The site addressed here on the diadenylate cyclase CdaS of Bacillus thuringiensis poses a problem of mixed chemistry. Leucines, prolines and a tyrosine lie among charged side chains and polar loops, so a binder must cover nonpolar surface without stranding groups that need water or a hydrogen-bond partner.

Target sequence: MHEWGLSEELKIQTKQMIEIAEKELSIMRNAIDKEDECILCKMEDIHHMLANVQTLAATYYIQAYLSPYTESSSFITTAIQHLSARKHGALIVVERNETLEALIQTGTTLNAHLTAPLLESIFYPGNPLHDGAVLVKNNHIVSAANILPLTKSTEVDPELGTRHRAAIGLSEKSDALILVVSEETGRTSFALNGILYTISL

Starting minibinder, 73 residues: SLSEAELQRIVERLRPRLEALLDDPDAEEDDLVEAVSESLEGMPGSAEEAARAALLVGEDAFERFEEREARRQ

Predicted structure:
């Protein structure tokens, strides 16, 4: 059973953003017959509001999705924040219920206790192991530089890089949660069940 | 693969540097991460063994650093 361990402030903020989106949808429904309103502009505004709600909710849920499977979720999110700030690309696979050995090509075995600086060291540019995925199981980094299956979906944003396509690809074939940091923008996301969610840590 | 002597040299240079950082109350997480990264500078593209060796030397030091920072609140 997943528990929300997130602050009441985040719950309140999420509800407030949902209420704003509901109001805007109602306004647009009433305005659709009016010639002097830019309906496309309003739709774009609502789309951005919903994307922001999704980002807030995804950021809120990531701890709940990880906590049954690792006690180290705070180390993982801390590492993601630091990697994002430096724009160091990262690809971190968290094993959940399903074993992943048949789905990935194992790189270099580490079997090391997970800490934030260890994750950051692996993904530091110039580390031979930074190309590929880190596999986390429970509280250990099992291996690094793993090769993941790429998604073949034509529905993903074509601007997404190889790390994002790999995260989506593995998440299509398993229940794993895969965290990604963009080396170009520092944007953070996770893939779960074939869907990529932007987060803001 | 790298020779045993080359791997041992990386370990012998890195470990005392990490211990010194753990003793320095002003050291930050980035200092430890940079020490590990610098121990791998100039390595050939097949230096996965060197990276593994350095990361395993650093494992205990990183854990001790995180515990130190948790106690300092």
């Amino acid at each position: 059973m997943h528990e929300w361990g997130l602050s009441e402030e985040l719950k309140i903020q999420t509800k407030q953003m949902i209420e704003i989106a509901e109001k805007e949808l109602s306004i647009m429904r009433n305005a659709i017959d009016k010639e002097d309103e830019c309906i496309l502009c309003k739709m774009e505004d609502i789309h951005h509001m919903l994307a922001n709600v999704q980002t807030l909710a995804a950021t809120y849920y990531i701890q709940a999705y990880l906590s049954p499977y690792t006690e180290s979720s705070s180390f993982i999110t801390t590492a993601i924040q630091h990697l994002s700030a430096r724009k160091h690309g990262a690809l971190i696979v968290v094993e959940r219920n399903e074993t992943l050995e048949a789905l990935i090509q194992t790189g270099t075995t580490l079997n090391a206790h997970l800490t934030a600086p260890l994750l950051e060291s692996i993904f530091y540019p110039g580390n031979p192991l930074h190309d590929g995925a880190v596999l986390v199981k429970n509280n250990h980094i099992v291996s690094a530089a793993n090769i993941l299956p790429l998604t073949k979906s034509t529905e993903v944003d074509p601007e997404l890089g190889t790390r994002h396509r790999a995260a989506i690809g593995l998440s299509e074939k398993s229940d794993a949660l895969i965290l990604v940091v963009s080396e170009e923008t520092g944007r953070t996301s996770f893939a779960l069940n074939g869907i990529l969610y932007t987060i803001s840590l | 693969s790298l020779s045993e002597a080359e791997l041992q040299r990386i370990v012998e240079r890195l470990r005392p540097r990490l211990e010194a950082l753990l003793d320095d109350p002003d050291a930050e997480e980035d200092d430890l991460v940079e020490a590990v990264s610098e121990s791998l500078e100039g390595m050939p593209g097949s230096a996965e063994e060197a990276a593994r060796a350095a990361l395993l030397v650093g494992e205990d030091a990183f854990e001790r650093f995180e515990e130190r920072e948790a106690r300092r609140q």

All structures are predicted, and every effect reported is computed from the modelled interface rather than measured. Each design is made from the running best and compared with it.

The first design carries A47->Y, at a binder loop position where alanine only grazes target P128. The predicted verdict is an equivalent binder. Tyrosine finds no stable partner, which suggests that its ring adds little to the interface, and the starting design remains the running best.

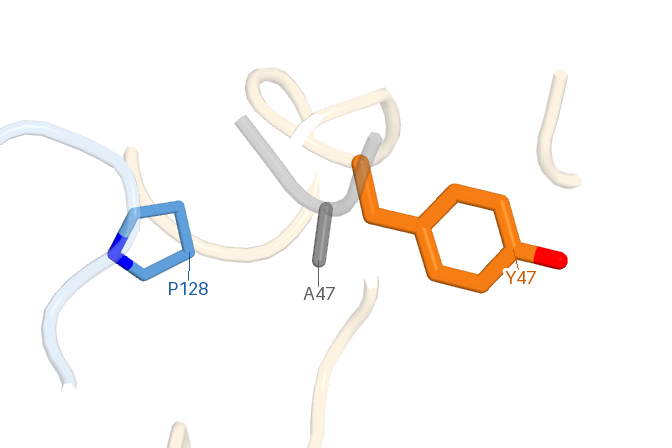
A47->Y is shown near target P128, with the old side chain gray, the new one orange and the target blue. Throughout, dashed lines are the polar contacts of just the one model drawn; a bond that most other predictions lack is treated as absent in the text.

The next design combines V33->T + E48->Q. Binder V33, in helix 2, rests against target P117, E120 and Y124, while E48, in helix 3, meets target L129. In the model, the pair seems to hurt binding. T33 retains only P117, and Q48 still meets L129. Poorer nonpolar packing at 33 is a plausible cause, but it cannot be separated from the lost charge at 48. Neither substitution is kept.

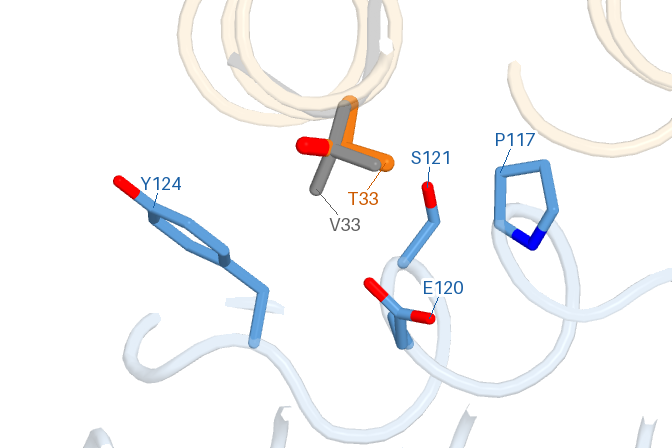
V33->T is shown with target P117, E120, S121 and Y124.

S37->W replaces a helix 2 serine that lies against target Y124. This variant is predicted to bind the target better and becomes the running best. Tryptophan has the same partner, so the gain probably reflects the broader surface that an indole offers a tyrosine ring.

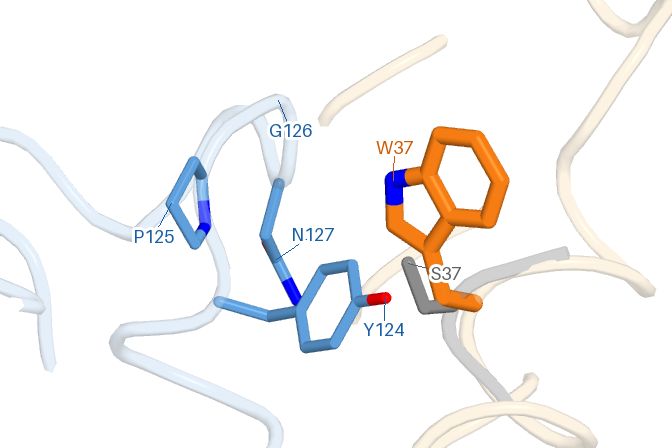
S37->W is shown with target Y124, P125, G126 and N127.

E48->D shortens the binder glutamate that touches target L129. The substitution weakens predicted binding and is set aside. Aspartate still reaches L129, while binder W37 gains contact with target S121 and binder V33 loses target P117. With charge conserved, reach may matter, although the contacts give no clear explanation.

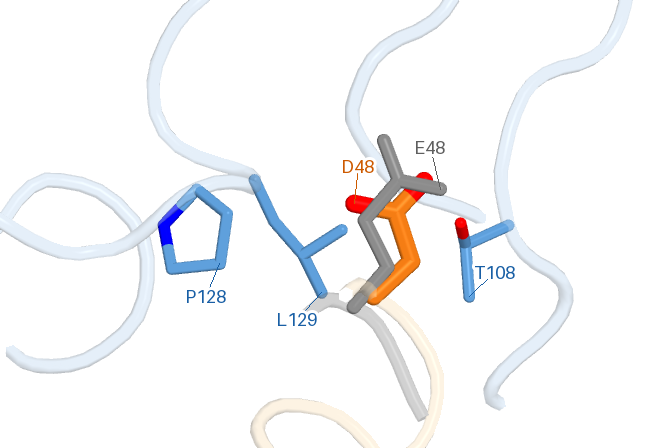
E48->D is shown with target T108, P128 and L129.

V33->I + A51->L enlarges two nonpolar binder residues: the valine beside target P117, E120 and Y124, and a helix 3 alanine against target P128 and L129. The calculations indicate that the pair is neutral toward complex formation. L51 adds target N127, but I33 keeps only Y124, and binder L55 loses target S121 and I122. Gains and losses may cancel, and the running best is unchanged.

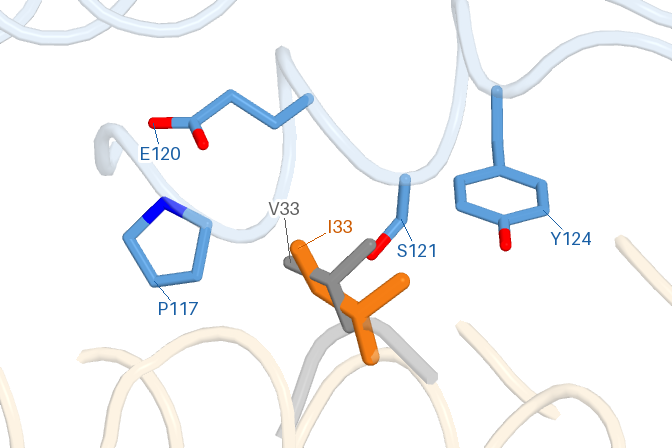
V33->I is shown with target P117, E120, S121 and Y124.

A53->E places a charge at a helix 3 position with no persistent target contact. The variant keeps about the same predicted affinity and is not adopted. Glutamate also finds no partner, probably because it faces solvent.

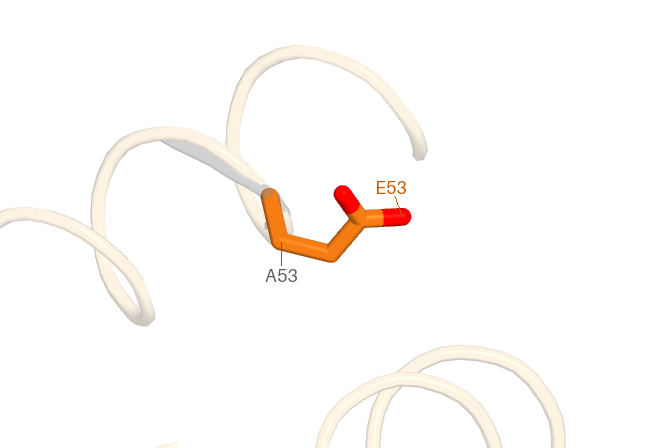
A53->E is shown with no target residue near enough to draw.

W37->G removes the binder indole that lies against target Y124. The computed result is an impaired binder, so W37 stays. Glycine only brushes Y124, and binder V33 loses that tyrosine too. In this background, the new contacts made by neighbouring residues apparently cannot make up for the indole.

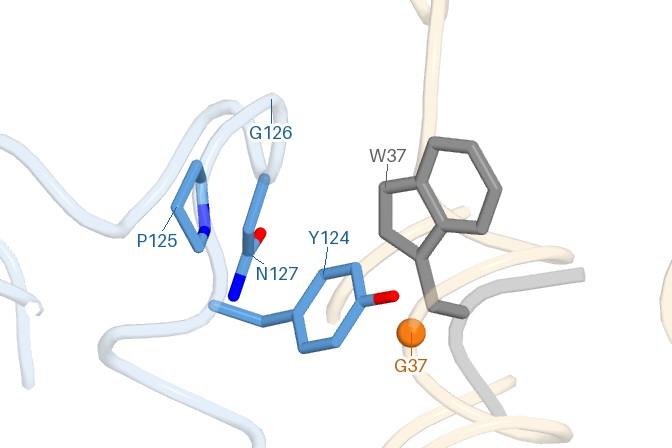
W37->G is shown with target Y124, P125, G126 and N127.

L40->F alters a helix 2 leucine that has no lasting contact with the target. The substitution appears to help predicted binding greatly. F40 meets target N127, and binder E48 adds target P128. The longer, flat side chain probably reaches a target loop that leucine engages only inconsistently. The running best now carries W37 and F40.

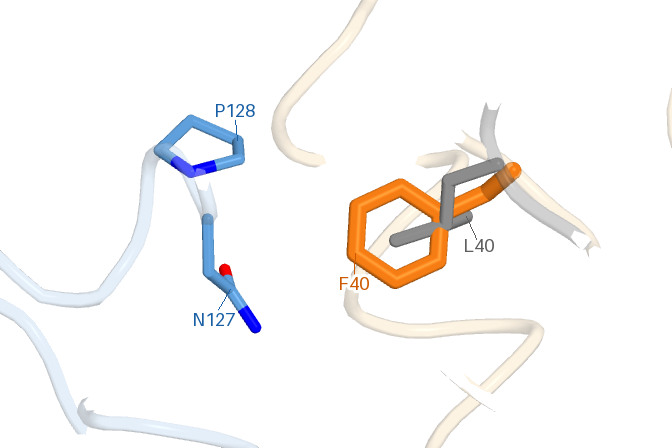
L40->F is shown with target N127 and P128.

W37->A + E59->L changes both contacting helices. Binder W37 now touches target Y124 and G126, while E59, in helix 3, lies against target A112 and hydrogen-bonds to the backbone of target H113. The variant is expected to bind about as well as the running best and is not retained. A37 keeps Y124, and L59 trades the hydrogen bond for contact with target L118. Binder E34 also engages target R86 and Y124, so new interactions may offset those removed.

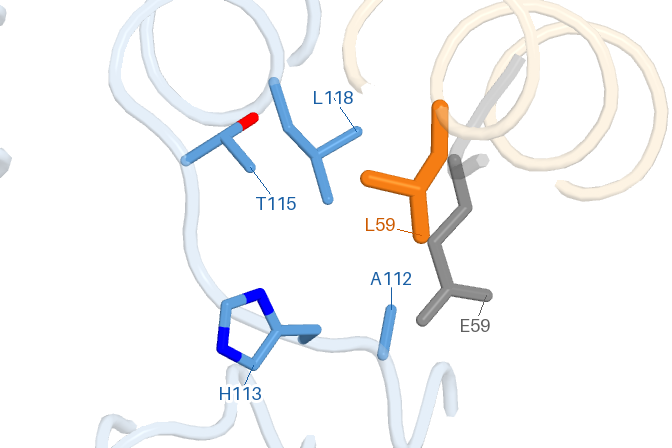
E59->L is shown with target A112, H113, T115 and L118.

W37->G + E59->L starts from the same residues, with tryptophan on target Y124 and G126 and glutamate on target A112 and H113. The pair makes modelled binding slightly stronger, and both substitutions enter the running best. L59 again meets A112 and L118. G37 hardly reaches Y124, but binder F40 and E34 now both lie against it, with E34 adding a hydrogen bond. Glycine may leave room for F40 to take over the tyrosine, which would explain its different effect alongside L40. Neither substitution can be credited alone.

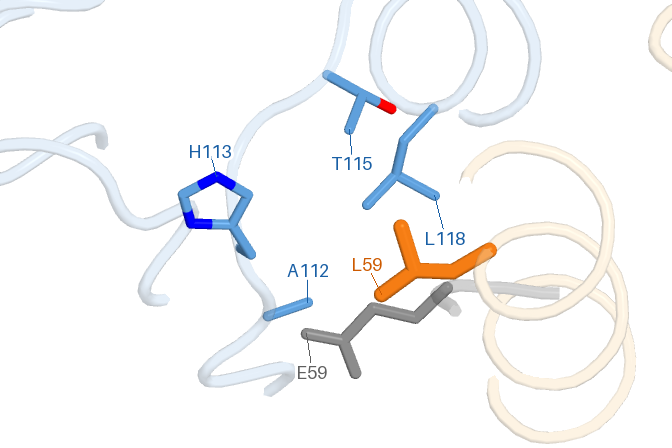
E59->L is shown beside target A112, H113, T115 and L118.

F40->T puts a small polar side chain in place of the binder ring that spans target Y124, G126 and N127. The calculations indicate that this strongly disfavors complex formation, and F40 stays. Threonine touches and hydrogen-bonds to N127, but both it and binder E34 lack contact with Y124. New polar bonds appear to be poor compensation for aromatic coverage of this loop.

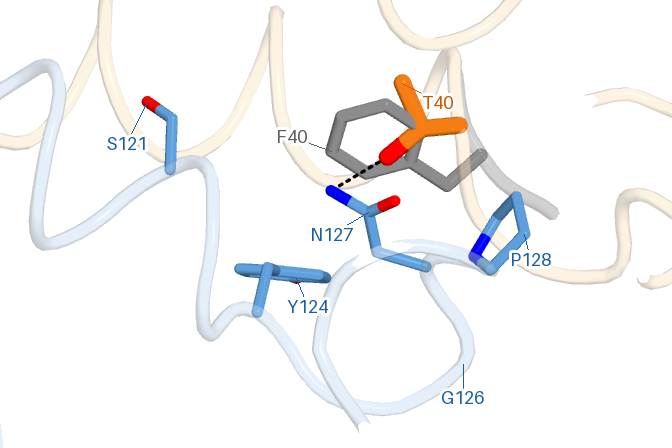
F40->T is shown with target S121, Y124, G126, N127 and P128.

A51->V adds two methyl groups to the binder alanine facing target P128 and L129. The variant suffers a large loss of predicted affinity and is discarded. Valine keeps both partners, yet binder E34 and F40 lose target Y124. Size alone is an unlikely cause, since leucine is tolerated here in the earlier paired design. Branching next to the backbone may instead suit the helix poorly or shift how it sits on the target.

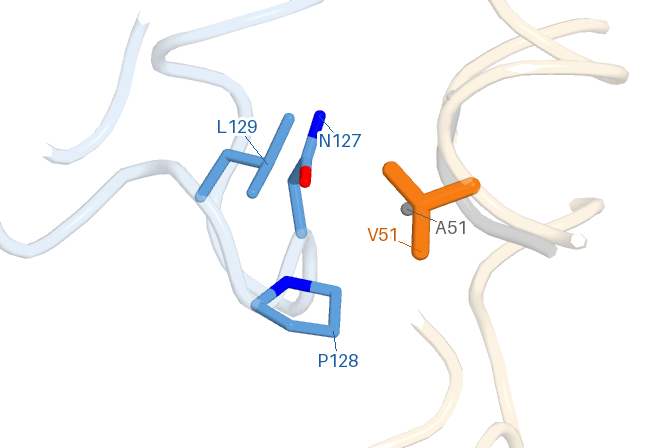
A51->V is shown with target N127, P128 and L129.

R52->L replaces a helix 3 arginine that lies along target T108 and L110 and hydrogen-bonds to the backbone of target T109. The prediction is a severely impaired binder, so R52 is kept. Leucine makes only marginal contact with L110. It cannot donate the hydrogen bond and is probably too short to cover this stretch.

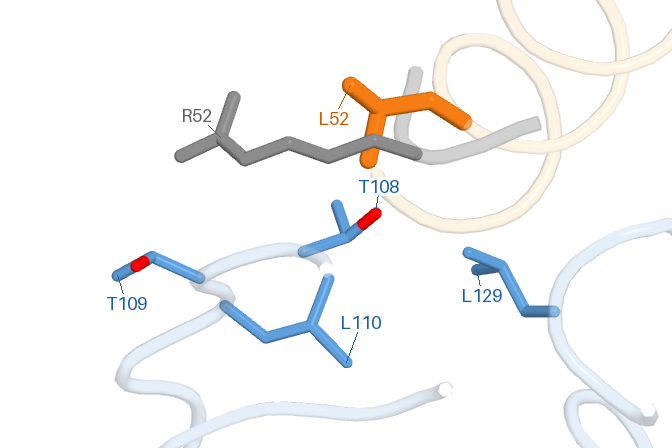
R52->L is shown with target T108, T109, L110 and L129.

G37->S restores the starting residue where the binder glycine skims target Y124. In the model, this seems to hurt binding badly, and G37 stays. No reliable placement of the binder emerges, so contacts cannot explain the result. Serine is accommodated in the starting design, and one tentative reading is that it crowds the later arrangement of E34 and F40 around Y124.

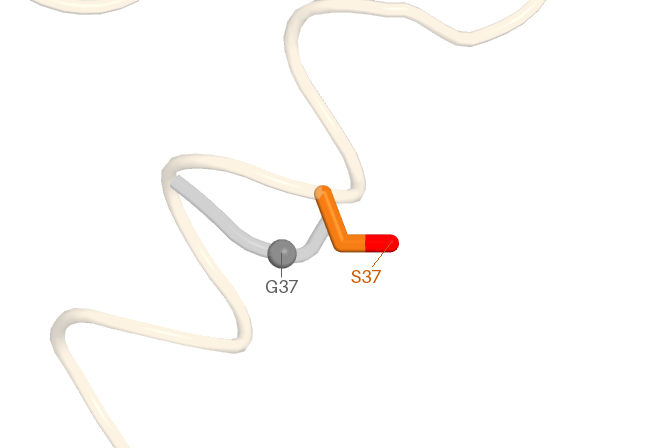
G37->S is shown with the old binder laid onto the new pose and no target residue near enough to draw.

The best design overall carries S37->G + L40->F + E59->L relative to the start. It is predicted to bind far better than the starting design, and its interface is modelled with confidence.

Final sequence: SLSEAELQRIVERLRPRLEALLDDPDAEEDDLVEAVGESFEGMPGSAEEAARAALLVGLDAFERFEEREARRQ

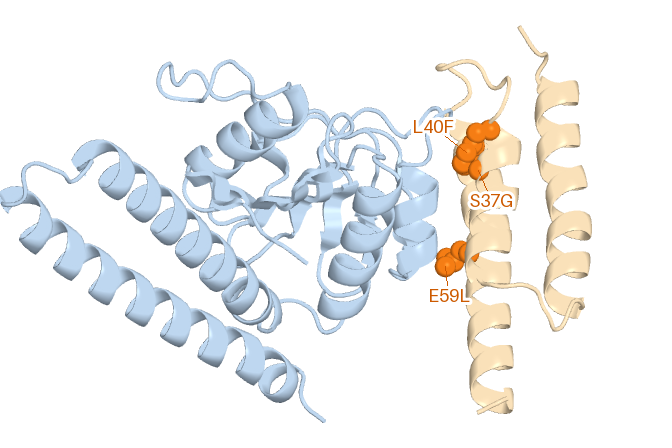
The whole final complex is shown with the target pale blue, the binder pale orange and the side chains that differ from the start as orange spheres.

The predictions favor a binder that covers the target loop from Y124 to L129 with an aromatic ring and closely fitting neighbours. Phenylalanine at binder position 40 supplies the ring, and alanine suits position 51, against target P128 and L129. Position 37 depends on context: tryptophan is preferred alongside L40, whereas glycine does well with F40 and L59. Position 52 favors arginine, probably for its length and its hydrogen bond to the target T109 backbone.

In the final model, binder V33, L55, L59 and F62 provide nonpolar cover for the target patch around P117, L118 and I122, while the acidic D30 and E34 pair with target R86, although none of these roles is tested by a single substitution. The predictions disfavor a small polar residue at 40, valine at 51, leucine at 52, aspartate in place of glutamate at 48, and serine at 37 once F40 and L59 are present. Added bulk at 47 or charge at 53 brings no expected benefit.